# Reading a nanobody interface one substitution at a time

The target is a STAS/SEC14 domain-containing protein from Cytophagales.

Target sequence: MQTLFSSAYLYIYLHRTTHPTLELHWLDFVPSADFRACIDELMRLARAHQAKALIADNRLLRALRQADLQWSGDVVFRGLSELGGQRFAAVESLDAMNRMGVQALVATVIPDTALTSQFFTTIEEARAWATAPL

Starting nanobody (VHH), numbered sequentially along the chain: EVKLVESGGGLVQPGGSLRLSCAASGFTSGIIRMAWYRQTPGKQRDLVADILKGDIIIYGDSVKGRFTISRDNTKNTVYLQMNSLKPEDTAVYYCTAVRRRPSGGGSADESWGQGTQVTVSS

Every structure and change in binding described here is a computational prediction rather than an experimental observation.

## Mutant 1: D50Y

D50Y replaces a small, acidic side chain in the binder's CDR2 with a large aromatic one. The starting design has no reliably modelled position on the target, so what D50 touches is unknown.

Versus the running best, here the starting design, D50Y is predicted to bind worse. The mutant cannot be placed reliably either, leaving no contacts to explain the loss. D50 stays.

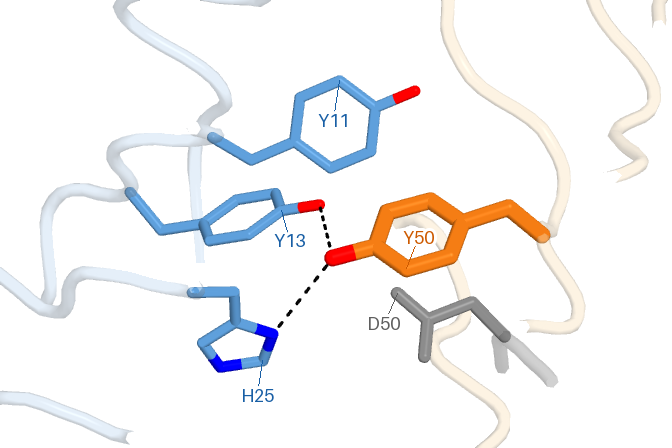
D50Y with target Y11, Y13 and H25; close-ups show the old side chain in gray, the new one in orange and target residues in blue. Here and below, any dashes link polar atoms that lie close in one sampled model; the description keeps to bonds found in a majority of the models.

## Mutant 2: D50G

D50G removes the same CDR2 side chain altogether, with its partners on the target still unknown.

The D50G variant is expected to leave the nanobody less able to bind the target. Its placement is again uncertain. With both a larger and a smaller residue falling short, the aspartate's own chemistry may matter. The starting design remains the running best.

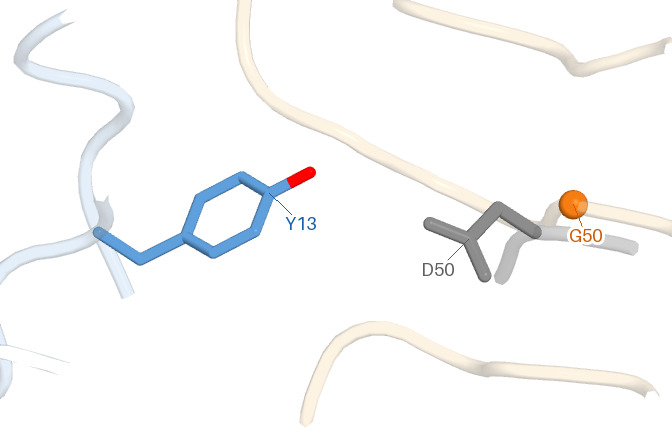
D50G in the binder, shown with target Y13.

## Mutant 3: A108V

In the binder's CDR3, A108V turns a methyl group into a branched hydrophobic side chain. There is no dependable picture of what A108 touches.

Swap in A108V and the design ends up a far stronger binder in the prediction. It now takes a defined position, with V108 resting against target A8. Valine probably reaches a nonpolar spot on this target loop that alanine covers poorly, and its branching may also steady CDR3. A108V is carried forward.

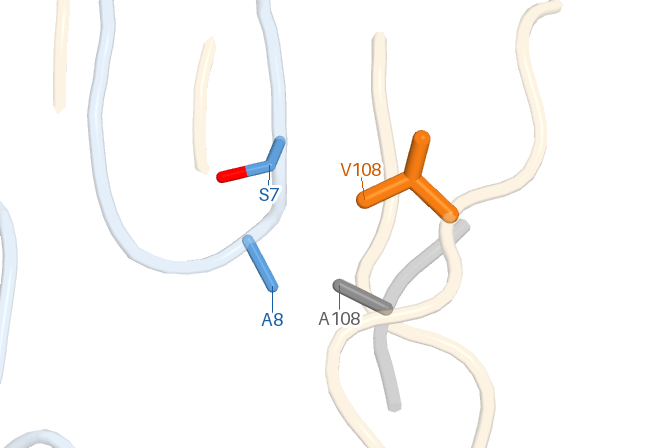
A108V in the binder, shown with target S7 and A8.

## Mutant 4: I58N

I58N puts a neutral, polar amide in CDR2, where the binder's isoleucine lies against target M1, Y13 and H25.

Versus the running best, I58N is modelled to bind about equally well. N58 keeps target M1 and Y13 but loses H25. Meanwhile, binder L52 picks up target Y13, and binder K53 picks up target L60. These gains may offset the loss, and a neutral residue of similar size seems acceptable here. The running best keeps I58.

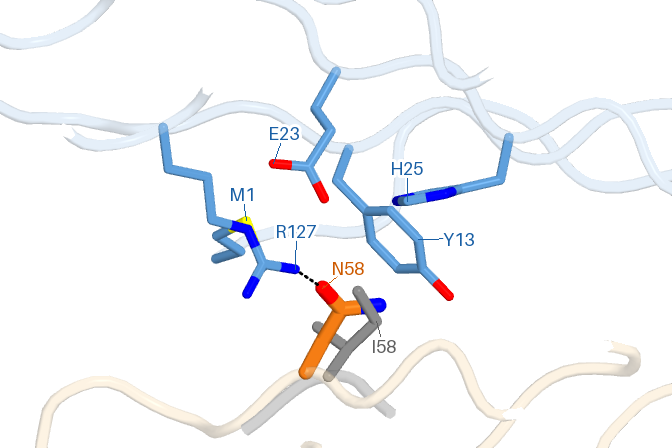
I58N with target M1, Y13, E23, H25 and R127.

## Mutant 5: K53F

Binder K53, in CDR2, forms a salt bridge with D28 on a target loop. K53F trades its positive charge for an aromatic ring.

The K53F variant is predicted to leave the nanobody much less able to bind, and the complex no longer has a trustworthy arrangement. Phenylalanine cannot pair with a carboxylate, so the lost salt bridge is a likely cause, though the ring's bulk could contribute. K53 stays.

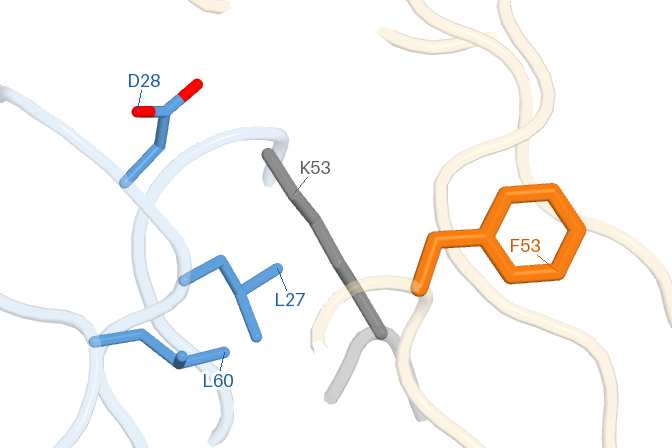
K53F alongside target L27, D28 and L60.

## Mutant 6: I32Y

I32Y enlarges a CDR1 residue of the binder that nestles against target A8 and L27, both nonpolar loop residues.

With I32Y swapped in, the computed result is a much weaker binder. The mutant cannot be positioned with confidence, so its contacts are unknown. Tyrosine's long ring and polar hydroxyl plausibly fit badly in a space suited to a compact hydrophobic group. I32 is retained.

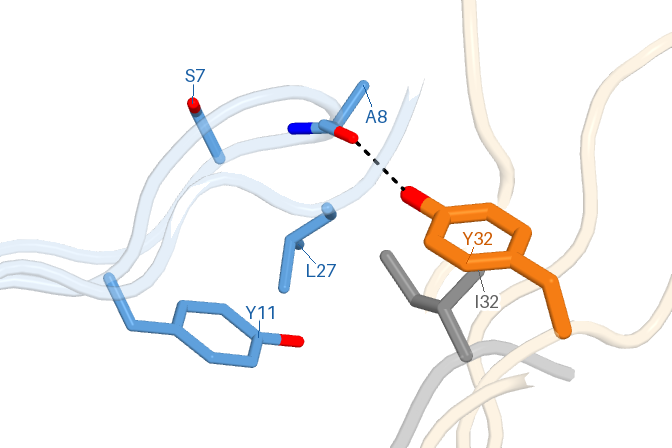
I32Y with target S7, A8, Y11 and L27.

## Mutant 7: R100M

Binder R100, in CDR3, leans on target A8, hydrogen-bonds to its backbone and forms a salt bridge with target D28. R100M keeps a long side chain but removes the charge.

Versus the running best, R100M is expected to bind far worse, and no convincing bound position emerges. Methionine could supply nonpolar contact, but neither the salt bridge nor the hydrogen bond. Together with K53F, this suggests that target D28 favors positive partners. R100 stays.

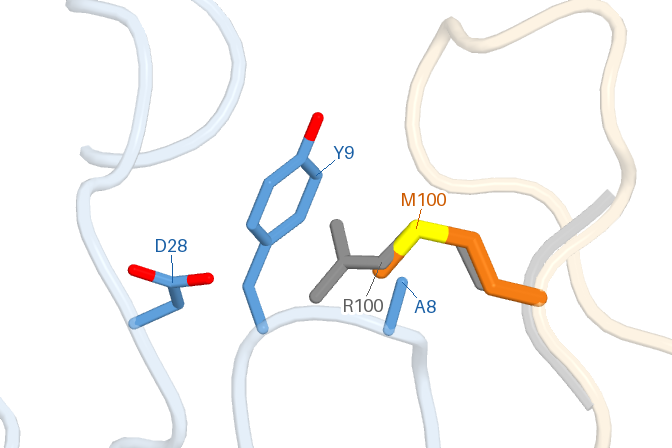
R100M alongside target A8, Y9 and D28.

## Mutant 8: G106M

G106M adds a long, flexible side chain to the binder's CDR3. The glycine interacts through its backbone, which hydrogen-bonds to target Y9 and to the backbone of target A8.

The G106M variant is predicted to make the nanobody far better able to bind. M106 preserves the backbone bond to A8 and, in place of the bond to Y9, packs against target Y9, D34 and C38. Methionine likely fills space between the target's loop and helix that glycine leaves empty. G106M joins A108V in the running best.

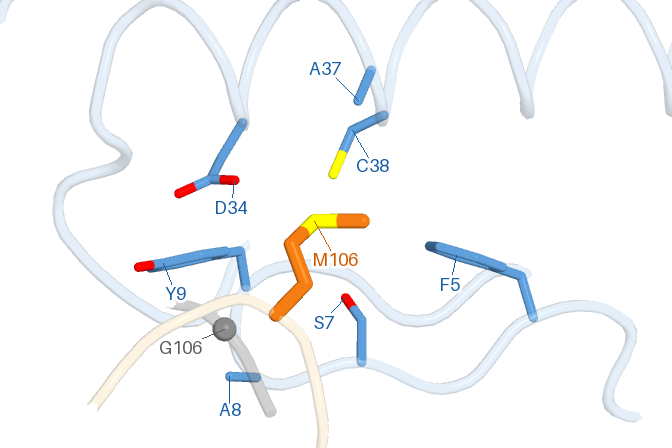
G106M with target F5, S7, A8, Y9, D34, A37 and C38.

## Mutant 9: L52V

L52V shortens a CDR2 side chain that spans the target's strand residues Y11, Y13 and H25, along with target L27.

Swap in L52V and the model gives a weaker binder. V52 touches target L27 and L60 but none of those rings. Elsewhere, binder I32, I56 and I58 lose some packing, while binder R33, Q44 and Y59 gain hydrogen bonds. Leucine's reach across the aromatic patch appears to be worth more than the new bonds, and L52 stays.

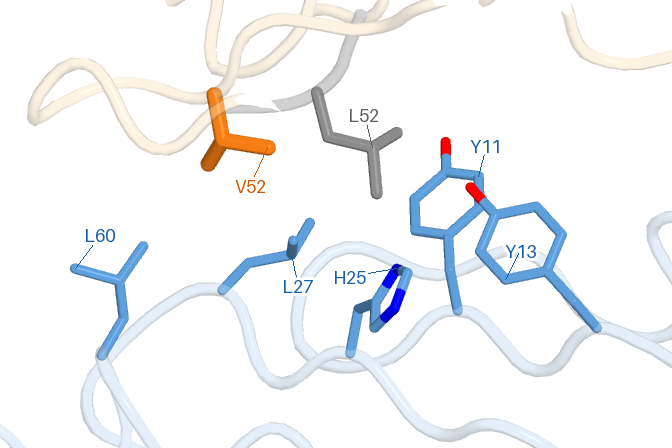
L52V with target Y11, Y13, H25, L27 and L60.

## Mutant 10: D50A

In the running best, binder D50 sits against target Y13 and hydrogen-bonds to it. D50A trims this CDR2 residue to a methyl group.

Versus the running best, D50A is computed to bind worse. A50 makes no lasting contact with the target. Binder R33 gains a hydrogen bond to Y13, but binder L52 and R100 stop packing on target L27 and A8, respectively. A short hydrogen-bond acceptor seems to suit Y13, which would also fit the D50Y and D50G results. D50 is kept.

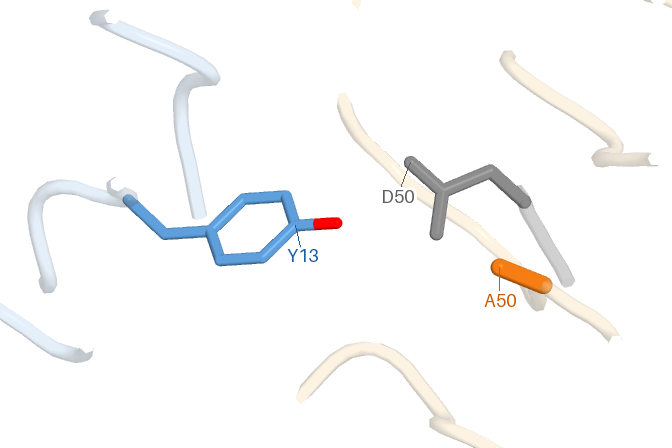
D50A in the binder, shown with target Y13.

## Mutant 11: R33Y

R33Y exchanges a flexible, charged CDR1 side chain for a rigid aromatic one. The binder's arginine lies against target Y11.

The R33Y variant is expected to leave the nanobody much less able to bind. Y33 still touches Y11 and adds a hydrogen bond to target Y13, and binder Q44 and Y59 gain contacts too. However, binder L52 loses target Y11 and H25, and binder I56 also loses H25. The ring may push CDR2 out of place, so a locally attractive contact could cost more than it brings. R33 stays.

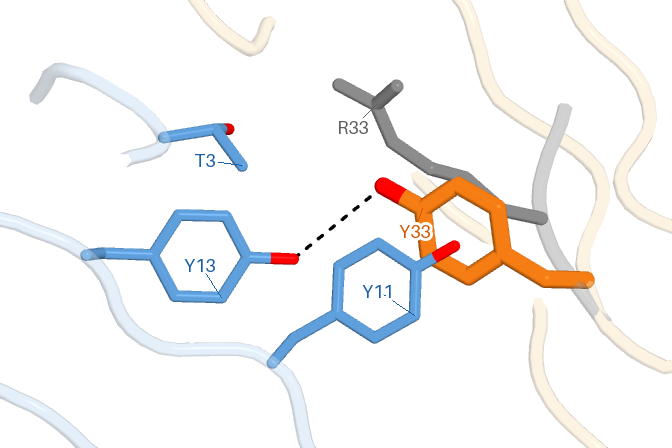
R33Y alongside target T3, Y11 and Y13.

## Mutant 12: I32K

I32K introduces a positive charge in CDR1, where the binder's isoleucine meets target A8 and L27.

Put in I32K and the design ends up a far weaker binder in the prediction. K32 finds no stable partner. Binder L52 and I56 lose target H25, and binder I58 loses target M1, although new contacts form with target M1, Q2 and R59. Burying a charge against nonpolar residues is probably too costly. As with I32Y, the result points to a compact hydrophobic residue, and I32 remains.

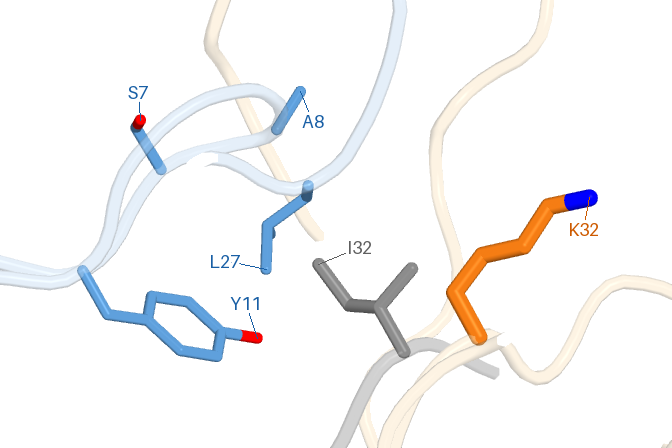
I32K with target S7, A8, Y11 and L27.

## Mutant 13: I58Y

I58Y places an aromatic ring at a CDR2 position where binder I58 currently touches target M1 and Y13.

Versus the running best, I58Y is predicted to bind less well. Y58 keeps those partners and also reaches R127 on a target helix, so the contacts alone do not explain the drop. Tyrosine may simply be too bulky to sit comfortably here. The substitution is dropped.

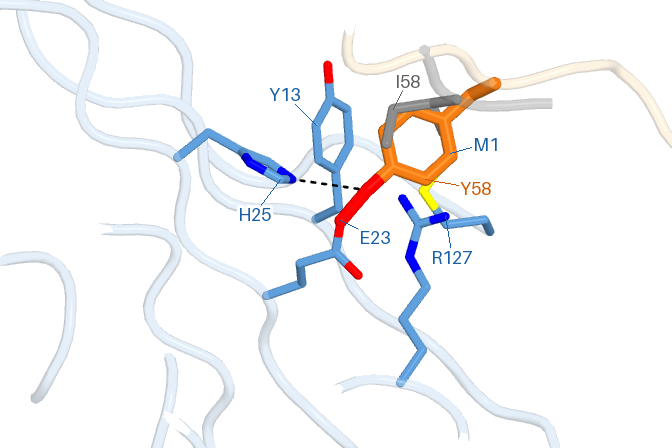
I58Y with target M1, Y13, E23, H25 and R127.

## Mutant 14: R100K

R100K changes the shape of this CDR3 residue while preserving its charge. Binder R100 has its salt bridge to target D28, its packing on target A8 and its hydrogen bond to the A8 backbone.

The R100K variant is modelled to leave the nanobody about as able to bind as before. K100 keeps the salt bridge and the packing but loses the hydrogen bond. Set beside R100M, this suggests that positive charge is the key feature and that the bond is dispensable. The running best keeps R100.

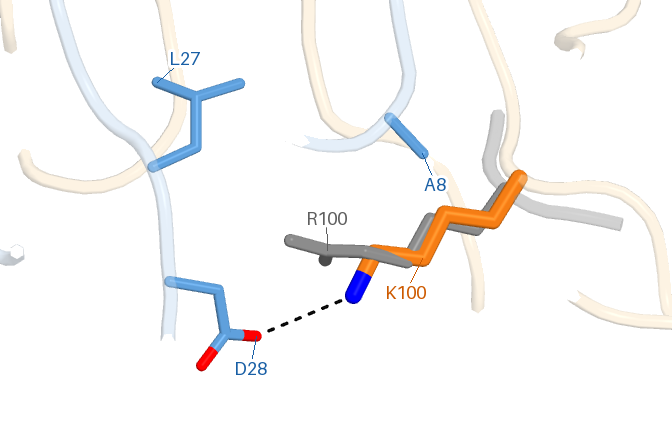
R100K alongside target A8, L27 and D28.

## Mutant 15: I56Q

Binder I56, in CDR2, rests against target H25. I56Q replaces it with a longer side chain ending in an amide.

Swap in I56Q and the design is expected to be a stronger binder. Q56 still packs against H25, and now hydrogen-bonds both to that histidine and to the backbone of target W26. Glutamine likely satisfies polar groups on this strand that isoleucine can only cover. I56Q is carried forward with A108V and G106M.

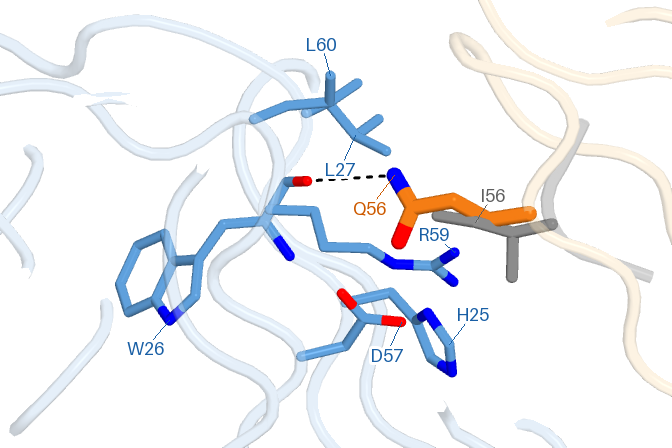
I56Q with target H25, W26, L27, D57, R59 and L60.

## Mutant 16: I58D

I58D brings a negative charge into CDR2, where binder I58 now contacts target M1, Y13 and H25.

Versus the running best, I58D is computed to bind far worse. D58 retains only M1, binder L47 loses target Y13, and binder Q56 loses its hydrogen bonds. New bonds from binder K53 and G54 apparently fail to compensate. Since the similarly sized asparagine is tolerated in an earlier background, charge is the likely problem, perhaps through burial or repulsion from target E23. I58 stays.

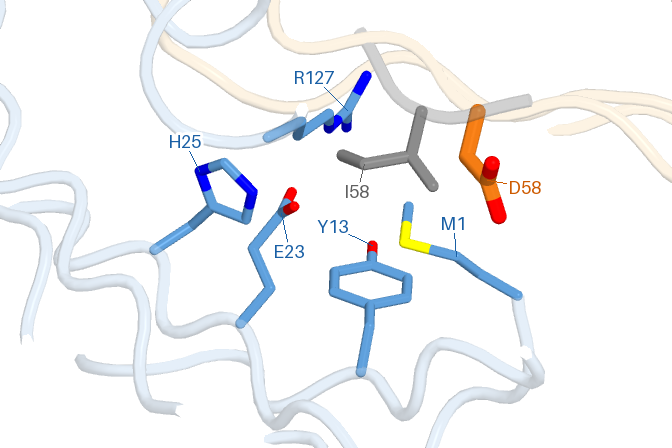
I58D with target M1, Y13, E23, H25 and R127.

## What this target wants from a binder

The best design overall combines I56Q, G106M and A108V, and is predicted to bind far better than the starting nanobody, with a confidently modelled interface.

Final sequence: EVKLVESGGGLVQPGGSLRLSCAASGFTSGIIRMAWYRQTPGKQRDLVADILKGDQIIYGDSVKGRFTISRDNTKNTVYLQMNSLKPEDTAVYYCTAVRRRPSGGMSVDESWGQGTQVTVSS

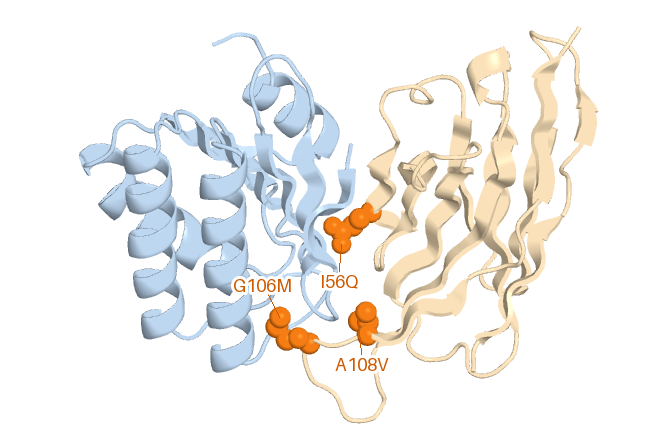
The final complex, with the target in pale blue, the binder in pale orange and the side chains changed by I56Q, G106M and A108V as orange spheres.

Around the target's S7–Y9 loop, the predictions favor hydrophobic side chains of suitable size. Binder V108 covers target S7 and A8, and binder I32 bridges target A8 and L27. Binder M106 reaches target F5, Y9, D34 and C38 while keeping its backbone bond to A8.

Along the target's strands, they favor packing mixed with well-placed hydrogen bonds. Binder L52 spans the aromatic patch, with binder R33 on target Y11 and the framework's L47 on target Y13. Binder D50 bonds to target Y13, and binder Q56 to target H25 and W26. Binder position 58 does best with a medium-sized, neutral residue. Facing target D28, the preference is for positive charge: lysine at binder position 53, and arginine or lysine at 100.

In the binder, the predictions argue against removing those positive charges, replacing D50, shortening L52, putting lysine at 32 or aspartate at 58, and fitting tyrosine into 32, 33 or 58. They favor added contacts that leave the neighboring packing intact.